The target is the small ubiquitin-related modifier from Trichinella: MDSYFGSVYSVSNVNAMANDAESEANNAQSDFIQLRVVSQDGKEVTFRVKMDMPLIKLMKAYSERTGIGLGSGFVFDGSRLDDTKTPKELNMEDNDMIDVYQQQHGG

The starting antibody Fv, with its heavy and light chains each numbered sequentially: VH: EVQLVESGGGLVQPGGSLRLSCAASGFTFSSHAMNWVRQAPGKGLEWVSWISKEGDLIYYADSVKGRFTISRDNAKNSLSLQMNSLRDEDTAVYYCARGPPRKRSKDMDVWGQGTTVTVSS VL: DIQMTQSPSSVSASVGDRVTITCRASQGIYKFLAWYQQKPGKAPKFLIYAASTLQSGVPSRFSGSGSGTDFTLTISSLQPEDFATYYCLQDLSGPLTFGGGTKVEIK

This is the structural model for those sequences.
Amino acid sequence: MDSYFGSVYSVSNVNAMANDAESEANNAQSDFIQLRVVSQDGKEVTFRVKMDMPLIKLMKAYSERTGIGLGSGFVFDGSRLDDTKTPKELNMEDNDMIDVYQQQHGG
Amino acid sequence: EVQLVESGGGLVQPGGSLRLSCAASGFTFSSHAMNWVRQAPGKGLEWVSWISKEGDLIYYADSVKGRFTISRDNAKNSLSLQMNSLRDEDTAVYYCARGPPRKRSKDMDVWGQGTTVTVSS
Amino acid sequence: DIQMTQSPSSVSASVGDRVTITCRASQGIYKFLAWYQQKPGKAPKFLIYAASTLQSGVPSRFSGSGSGTDFTLTISSLQPEDFATYYCLQDLSGPLTFGGGTKVEIK
């Protein structure tokens, strides 16, 4: 497994930083953002990811942690998540949310 | 003016089929995910189905899965709902509803006026 | 599925009254809660998203609050045009679920 998995990890205690800091200046200079992945049952897994990392790495990390297959519908901004793109290319921001639905096909 | 206009409702017997259409105007249709929501007479709102901007991801409520098919034609600015194997409990006003341009596009910021489907013998 | 319980099912109030409607989720949904207004014979109108953010064009007498499982819609001074049924919607994950509605009647 390559080093990109080391760049994506679950951060269950990110909320401890968010209480009062409101450190928007810190976010403006970070290579990393927090992305929140929410399954159909409402459960959330949070990842810190590099802005220039292909999102397939996030999807694989999520799949390994949850057992949910890569063929599931990952949705961002009303579209199927393009796993070849980076958060930067999709204009993602800190705390943006990705939804995961059971596999269904459109026409 | 932003508008959604549903059509295709009517009276149908149980087991029958209907196809609903929703015509969009006044905005870039392909930039919005779309929903169908229904409301039985005297009852609350029930979400029915969602379709992504490109039409390649689709979700249904369990109550209609396998019987209803949502689709969109972005070139014609239209959303459709094919309803098969209709049941008495499918009787409702059916609304199409637009997802907002916001990153969380699950909300429904513009609604049509609805089309009525009545399933009875 | 996430169940949404609204209360009360109806309320009678006078013009100028403060009206409070509650919505409870069967599990935590953070702030992913929207409110809709529906007048008889009309389509629903989008009022509030992210629990507390007013949609453009919504009068400031409407406000929303809450996070987690307990949410409130407040009309600070009821006007005649506020006679309607109000629905909450959880928009954290699919399937999307509405509350049962609260009918506000003008005495």

Nothing here is measured; all structures and outcomes are computed predictions.

## Heavy W50M

Heavy Trp50, in CDR-H2, rests against target Val75 and Gly78. Might the W50M variant be expected to bind more poorly?

Yes, far poorer binding is expected. The variant cannot be placed reliably on the target, so its contacts are unknown. A flexible methionine may be a poor substitute for the broad, rigid ring.

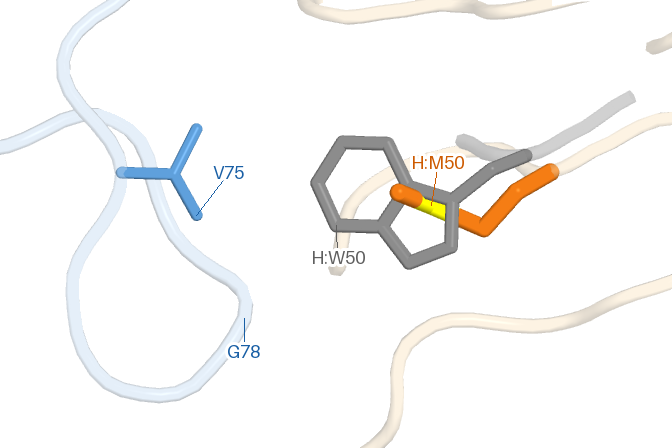
Heavy W50M, with the old side chain in gray, the new one in orange, and target Val75 and Gly78 in blue. These views use one predicted model apiece and draw its polar contacts as dashes; the text goes by what most predictions agree on, which may be fewer bonds.

## Heavy L57Q

Heavy Leu57, also in CDR-H2, lies against target Gly73 and Arg80. Does L57Q leave affinity intact?

No, predicted affinity drops sharply. No dependable structure emerges, but a polar amide plausibly suits this patch less well than a hydrophobic side chain does.

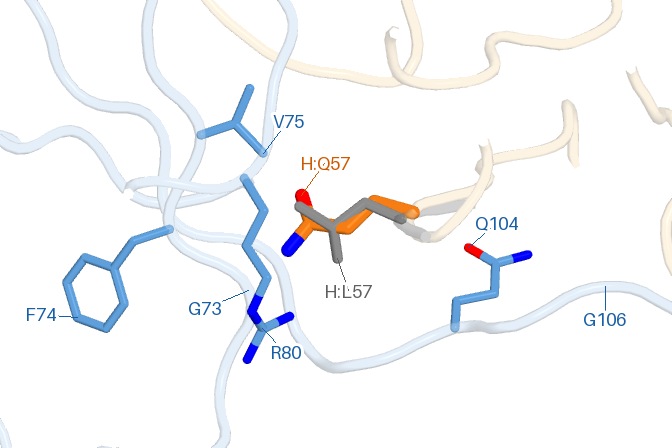
Heavy L57Q beside target Gly73, Val75 and Arg80.

## Light F32N

Light Phe32, in CDR-L1, leans on target Met97. Is the F32N variant worse at binding than the parent sequence?

No, they are predicted to be comparable, and the parent stays. Asparagine only grazes target Arg36 and Met97, and heavy Lys106 stops packing against target Tyr101. The phenyl ring therefore seems to contribute little.

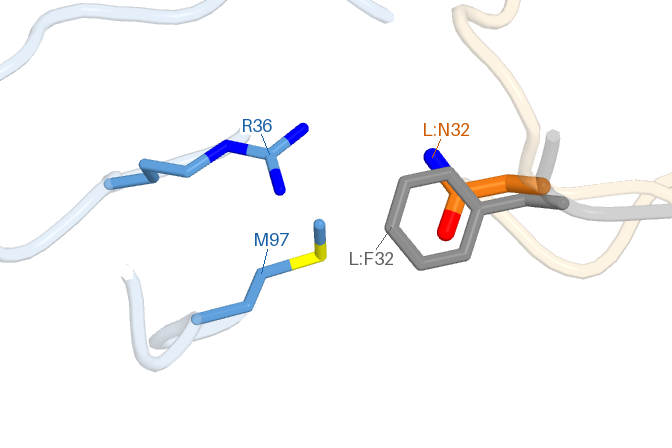
Light F32N beside target Arg36 and Met97.

## Heavy R102Y

Heavy Arg102, in CDR-H3, just brushes target Asp77. Would ordering R102Y give a better binder than the parent sequence?

No, an equivalent binder is expected, so arginine stays. Tyrosine makes the same marginal contact, which probably explains why losing the charge matters so little.

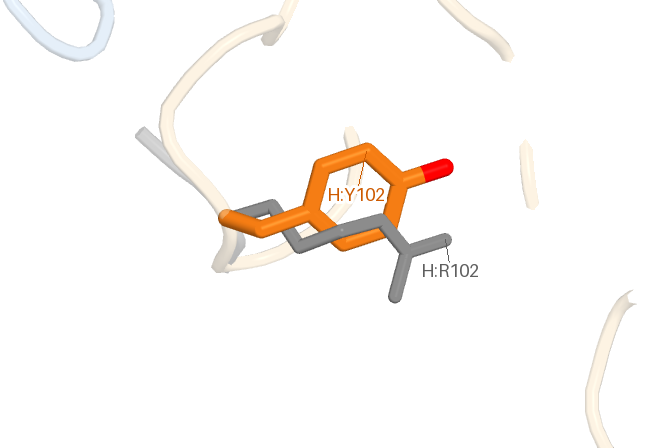
Heavy R102Y, with no target residue near enough to be drawn.

## Heavy I58T

Heavy Ile58, in CDR-H2, makes only glancing contact with target Gln104 and Gly106. Is the I58T variant predicted to bind more strongly?

Yes, stronger binding is predicted, and I58T joins the parent sequence. Threonine hydrogen-bonds to target Gln103 and the backbone of Gln104. Its hydroxyl appears to suit these polar neighbours well enough to outweigh the loss of contact between heavy Lys106 and target Tyr101.

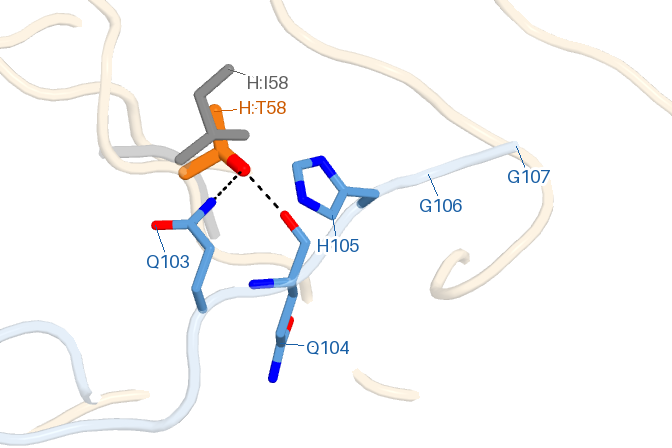
Heavy I58T beside target Gln103, Gln104 and Gly106.

## Heavy D56G

Heavy Asp56, in CDR-H2, holds target Arg80 through a salt bridge and a hydrogen bond from its own backbone. Would the antibody bind better or worse after D56G?

Much worse, by prediction. Glycine scarcely reaches Arg80. Heavy Glu54 and Tyr59 gain hydrogen bonds to the target backbone, but Tyr59 loses target Gln40, and heavy Thr58 loses its bond to target Gln104. Releasing Arg80, loosening the loop, or both could be responsible.

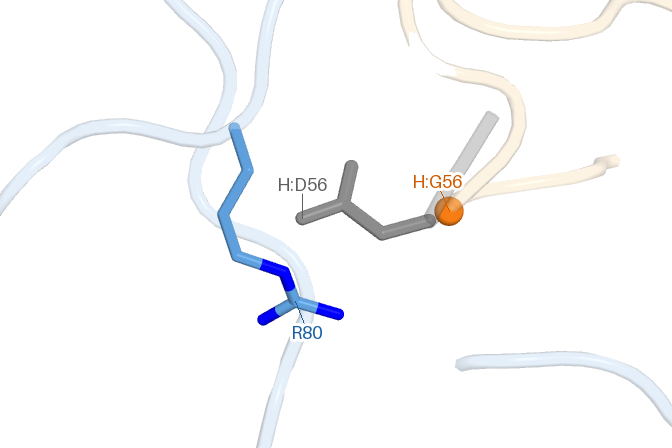
Heavy D56G beside target Arg80.

## Heavy E54W

Heavy Glu54, in CDR-H2, sits against target Ser79 and hydrogen-bonds to it. Might the E54W variant be expected to bind more poorly?

Yes, much poorer binding is expected. The modelled complex is too uncertain to show contacts. Tryptophan may be too bulky here, and it cannot accept hydrogen bonds as a carboxylate does.

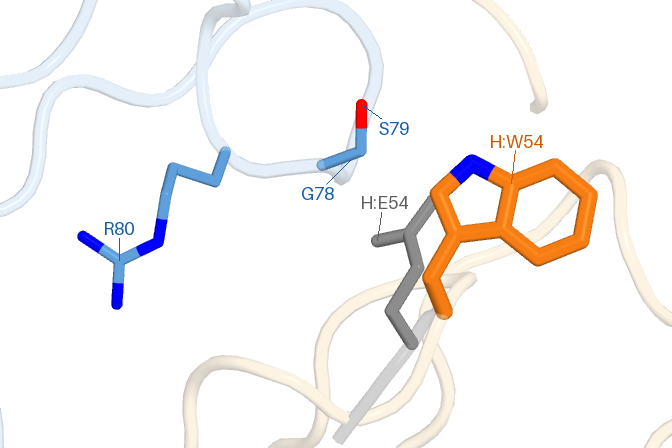
Heavy E54W beside target Gly78, Ser79 and Arg80.

## Heavy K103N

Heavy Lys103, in CDR-H3, lies along target Phe76 and Asp96, forms a salt bridge with Asp96 and hydrogen-bonds to the backbone of Asn91. Does K103N leave affinity intact?

No, computed affinity drops. Asparagine merely skims target Phe76 and Asp77, and heavy Thr58 loses its bond to target Gln103. Heavy Arg102 takes over the salt bridge to Asp96, but apparently cannot make up for the missing length and charge.

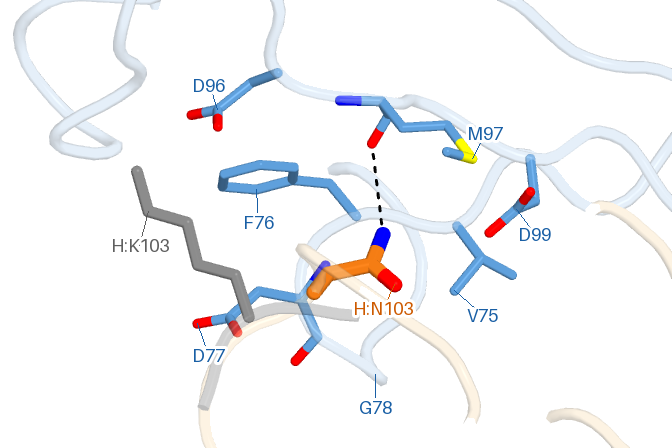
Heavy K103N beside target Phe76, Asp77 and Asp96.

## Heavy L57I

Heavy Leu57 still contacts target Gly73 and Arg80. Is the L57I variant worse at binding than the parent sequence?

No, it is predicted to be better, and L57I is carried forward. Isoleucine keeps those contacts and adds target Val75 and Tyr101. Unlike glutamine it remains hydrophobic, and its earlier branching seems to fit the surface better than leucine's. The gain comes even though heavy Trp50 leaves target Gly78 and heavy Thr58 loses its hydrogen bonds to target Gln103 and Gln104.

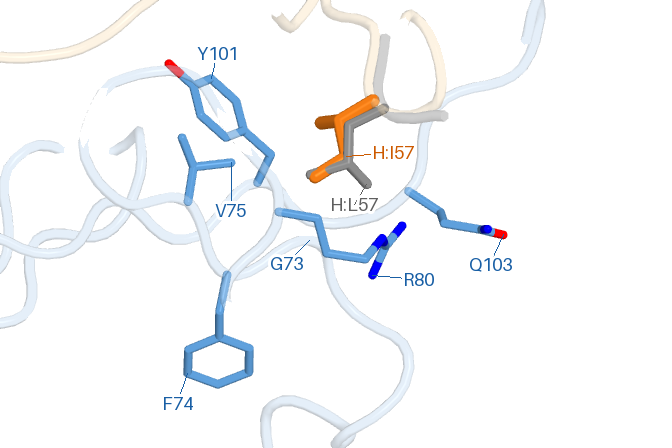
Heavy L57I beside target Gly73, Val75, Arg80 and Tyr101.

## Heavy K103R

Heavy Lys103 now packs against target Phe76, Asp77 and Asp96, with salt bridges to Glu93 and Asp96. Would ordering K103R give a better binder?

No, the prediction is an equivalent binder, and lysine stays. Arginine gives up the packing but keeps the salt bridges and hydrogen-bonds to the backbone of target Asn91. A long, positive side chain seems to be what counts.

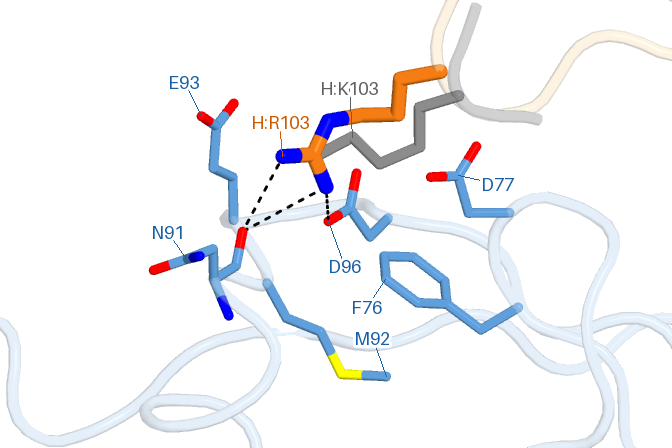
Heavy K103R beside target Asn91, Glu93 and Asp96.

## Heavy K103V

K103V puts valine in place of the same heavy lysine, which pairs with target Glu93 and Asp96. Is this variant predicted to bind more strongly?

No, it is predicted to bind more weakly. Valine retains only a faint contact with target Asp77. Short and uncharged, it presumably has no way to engage the acidic patch.

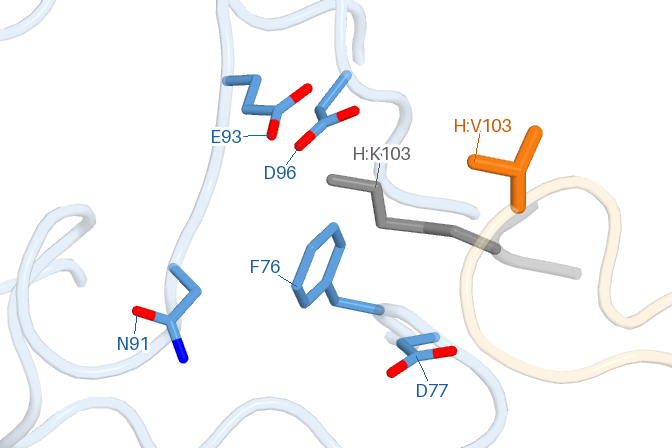
Heavy K103V beside target Asp77, Glu93 and Asp96.

## Heavy K53S

Heavy Lys53, in CDR-H2, forms a salt bridge with target Asp77 and hydrogen-bonds to its backbone. It also rests on target Gly78, where the backbones share a hydrogen bond. Would the antibody bind better or worse after K53S?

Far worse, as modelled. Serine keeps the backbone bond to Gly78 and adds a hydrogen bond to target Ser79, but loses Asp77 and the packing. Heavy Lys103 gains a bond from its backbone to Asp77 while leaving target Phe76. The new bonds probably cannot replace lysine's hold on this loop.

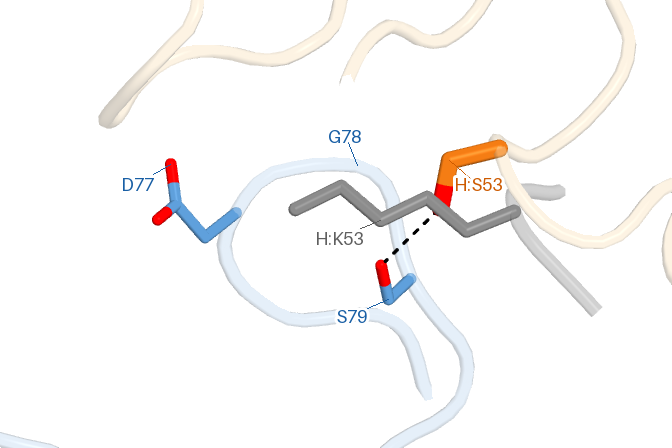
Heavy K53S beside target Asp77, Gly78 and Ser79.

## Heavy A33V

Heavy Ala33, in CDR-H1, has no consistent contact with the target. Might the A33V variant be expected to bind more poorly?

No, it is expected to bind better, and A33V enters the parent sequence. Valine reaches target Gly78, and heavy Lys106 regains its hydrogen bond to target Tyr101. The added methyl groups likely fill space over the glycine, whose lack of a side chain allows a close approach.

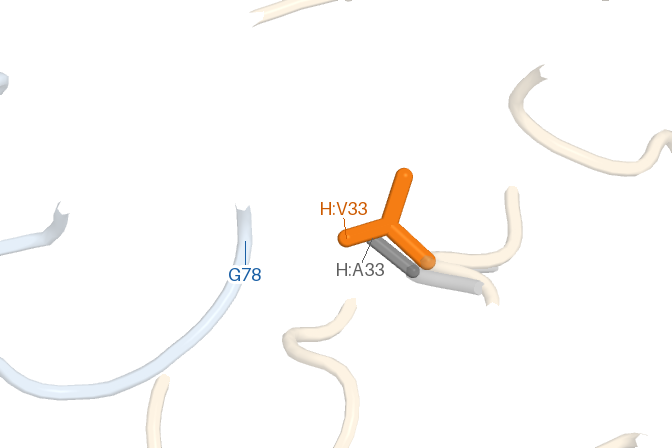
Heavy A33V beside target Gly78.

## Heavy K103D

In this parent, heavy Lys103 contacts target Phe76, Asp77 and the Asn91 backbone, and bridges to Glu93 and Asp96. Does K103D leave affinity intact?

No, predicted affinity drops. Aspartate offers only a hydrogen bond from its backbone to target Asp77. Heavy Arg104 also loses target Met97 and Asp99, and heavy Lys106 loses its bond to target Tyr101. Charge repulsion may unsettle the loop, though the similar declines with asparagine and valine suggest that losing the long, positive side chain is the main cost.

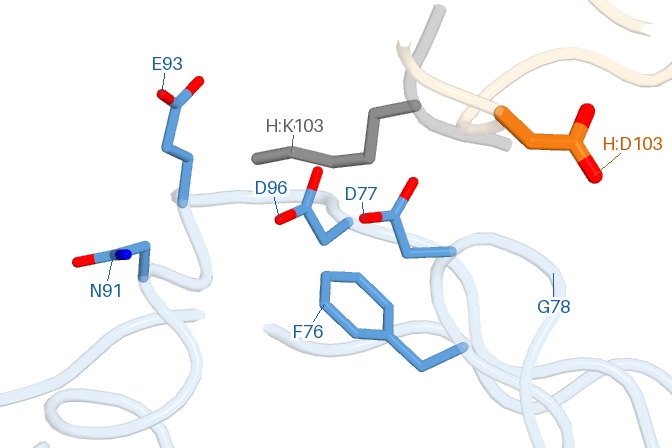
Heavy K103D beside target Asp77, Glu93 and Asp96.

## Heavy D56S

Heavy Asp56 still forms its salt bridge with target Arg80. Is the D56S variant worse at binding than the parent sequence?

No, their computed binding is comparable, and aspartate stays. Serine hydrogen-bonds to Arg80, while heavy Glu54 trades its bond to target Ser79 for contact with Arg80, including a bond to its backbone. Set beside the glycine result, this suggests that a small polar side chain suffices without the charge.

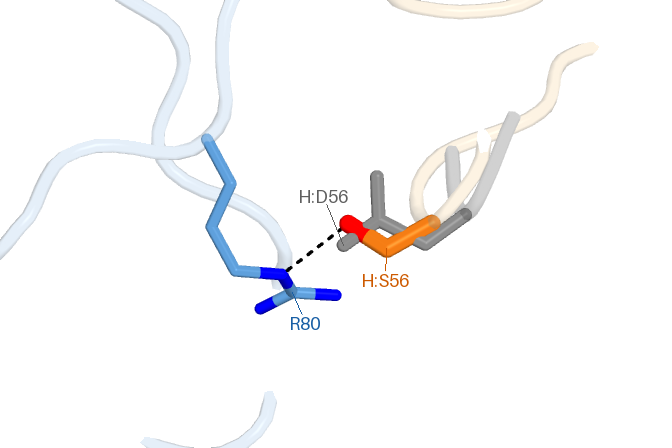
Heavy D56S beside target Arg80.

## Heavy K53D

Heavy Lys53 remains paired with target Asp77 and pressed against Gly78. Would ordering K53D give a better binder?

No, a worse binder is predicted. Aspartate keeps the backbone bond to Gly78 but loses Asp77. It packs against and hydrogen-bonds to target Ser79, which heavy Glu54 releases, and heavy Lys103 stops packing against Asp77. Losing lysine's grip is again the likely cost, although the contacts do not clearly explain why reversing the charge does less harm than serine did in an earlier parent.

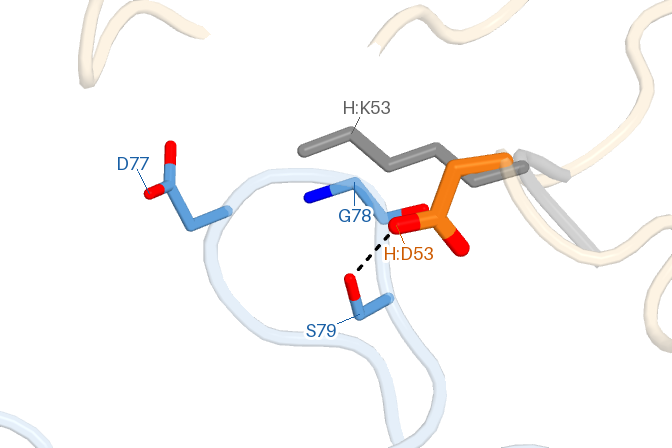
Heavy K53D beside target Asp77, Gly78 and Ser79.

## What the predictions favor

The best design carries heavy A33V/L57I/I58T and is predicted to bind far better than the start, with a confidently modelled interface: VH: EVQLVESGGGLVQPGGSLRLSCAASGFTFSSHVMNWVRQAPGKGLEWVSWISKEGDITYYADSVKGRFTISRDNAKNSLSLQMNSLRDEDTAVYYCARGPPRKRSKDMDVWGQGTTVTVSS VL: DIQMTQSPSSVSASVGDRVTITCRASQGIYKFLAWYQQKPGKAPKFLIYAASTLQSGVPSRFSGSGSGTDFTLTISSLQPEDFATYYCLQDLSGPLTFGGGTKVEIK

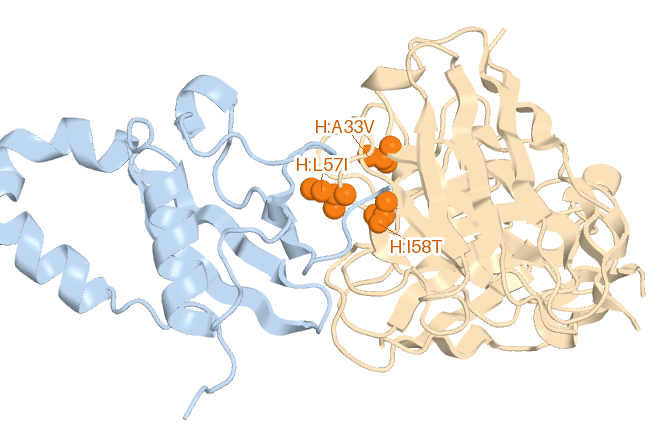
The final complex, with the target in pale blue, the antibody in pale orange and the side chains of heavy A33V/L57I/I58T as orange spheres.

The predictions favor a binder whose heavy chain covers the target from Gly73 to Arg80, together with Tyr101, using well-fitted hydrophobic side chains: tryptophan at heavy 50, isoleucine at 57 and valine at 33. Threonine is preferred to isoleucine at heavy 58, although its hydrogen bonds do not persist in the final model.

Around this core, they favor long, positive side chains facing the target's acids: lysine at heavy 53 for target Asp77, and lysine or arginine at heavy 103 for target Glu93 and Asp96. Heavy Arg104 and Lys106 likewise pair with target Asp99, but no variant tests them. Target Ser79 and Arg80 suit polar partners, namely glutamate at heavy 54 and aspartate or serine at heavy 56. Heavy 102 and light 32 each tolerate the mutation tried.

On the heavy chain, the predictions argue against short neutral or acidic residues at 53 and 103, methionine at 50, tryptophan at 54, glycine at 56 and glutamine at 57.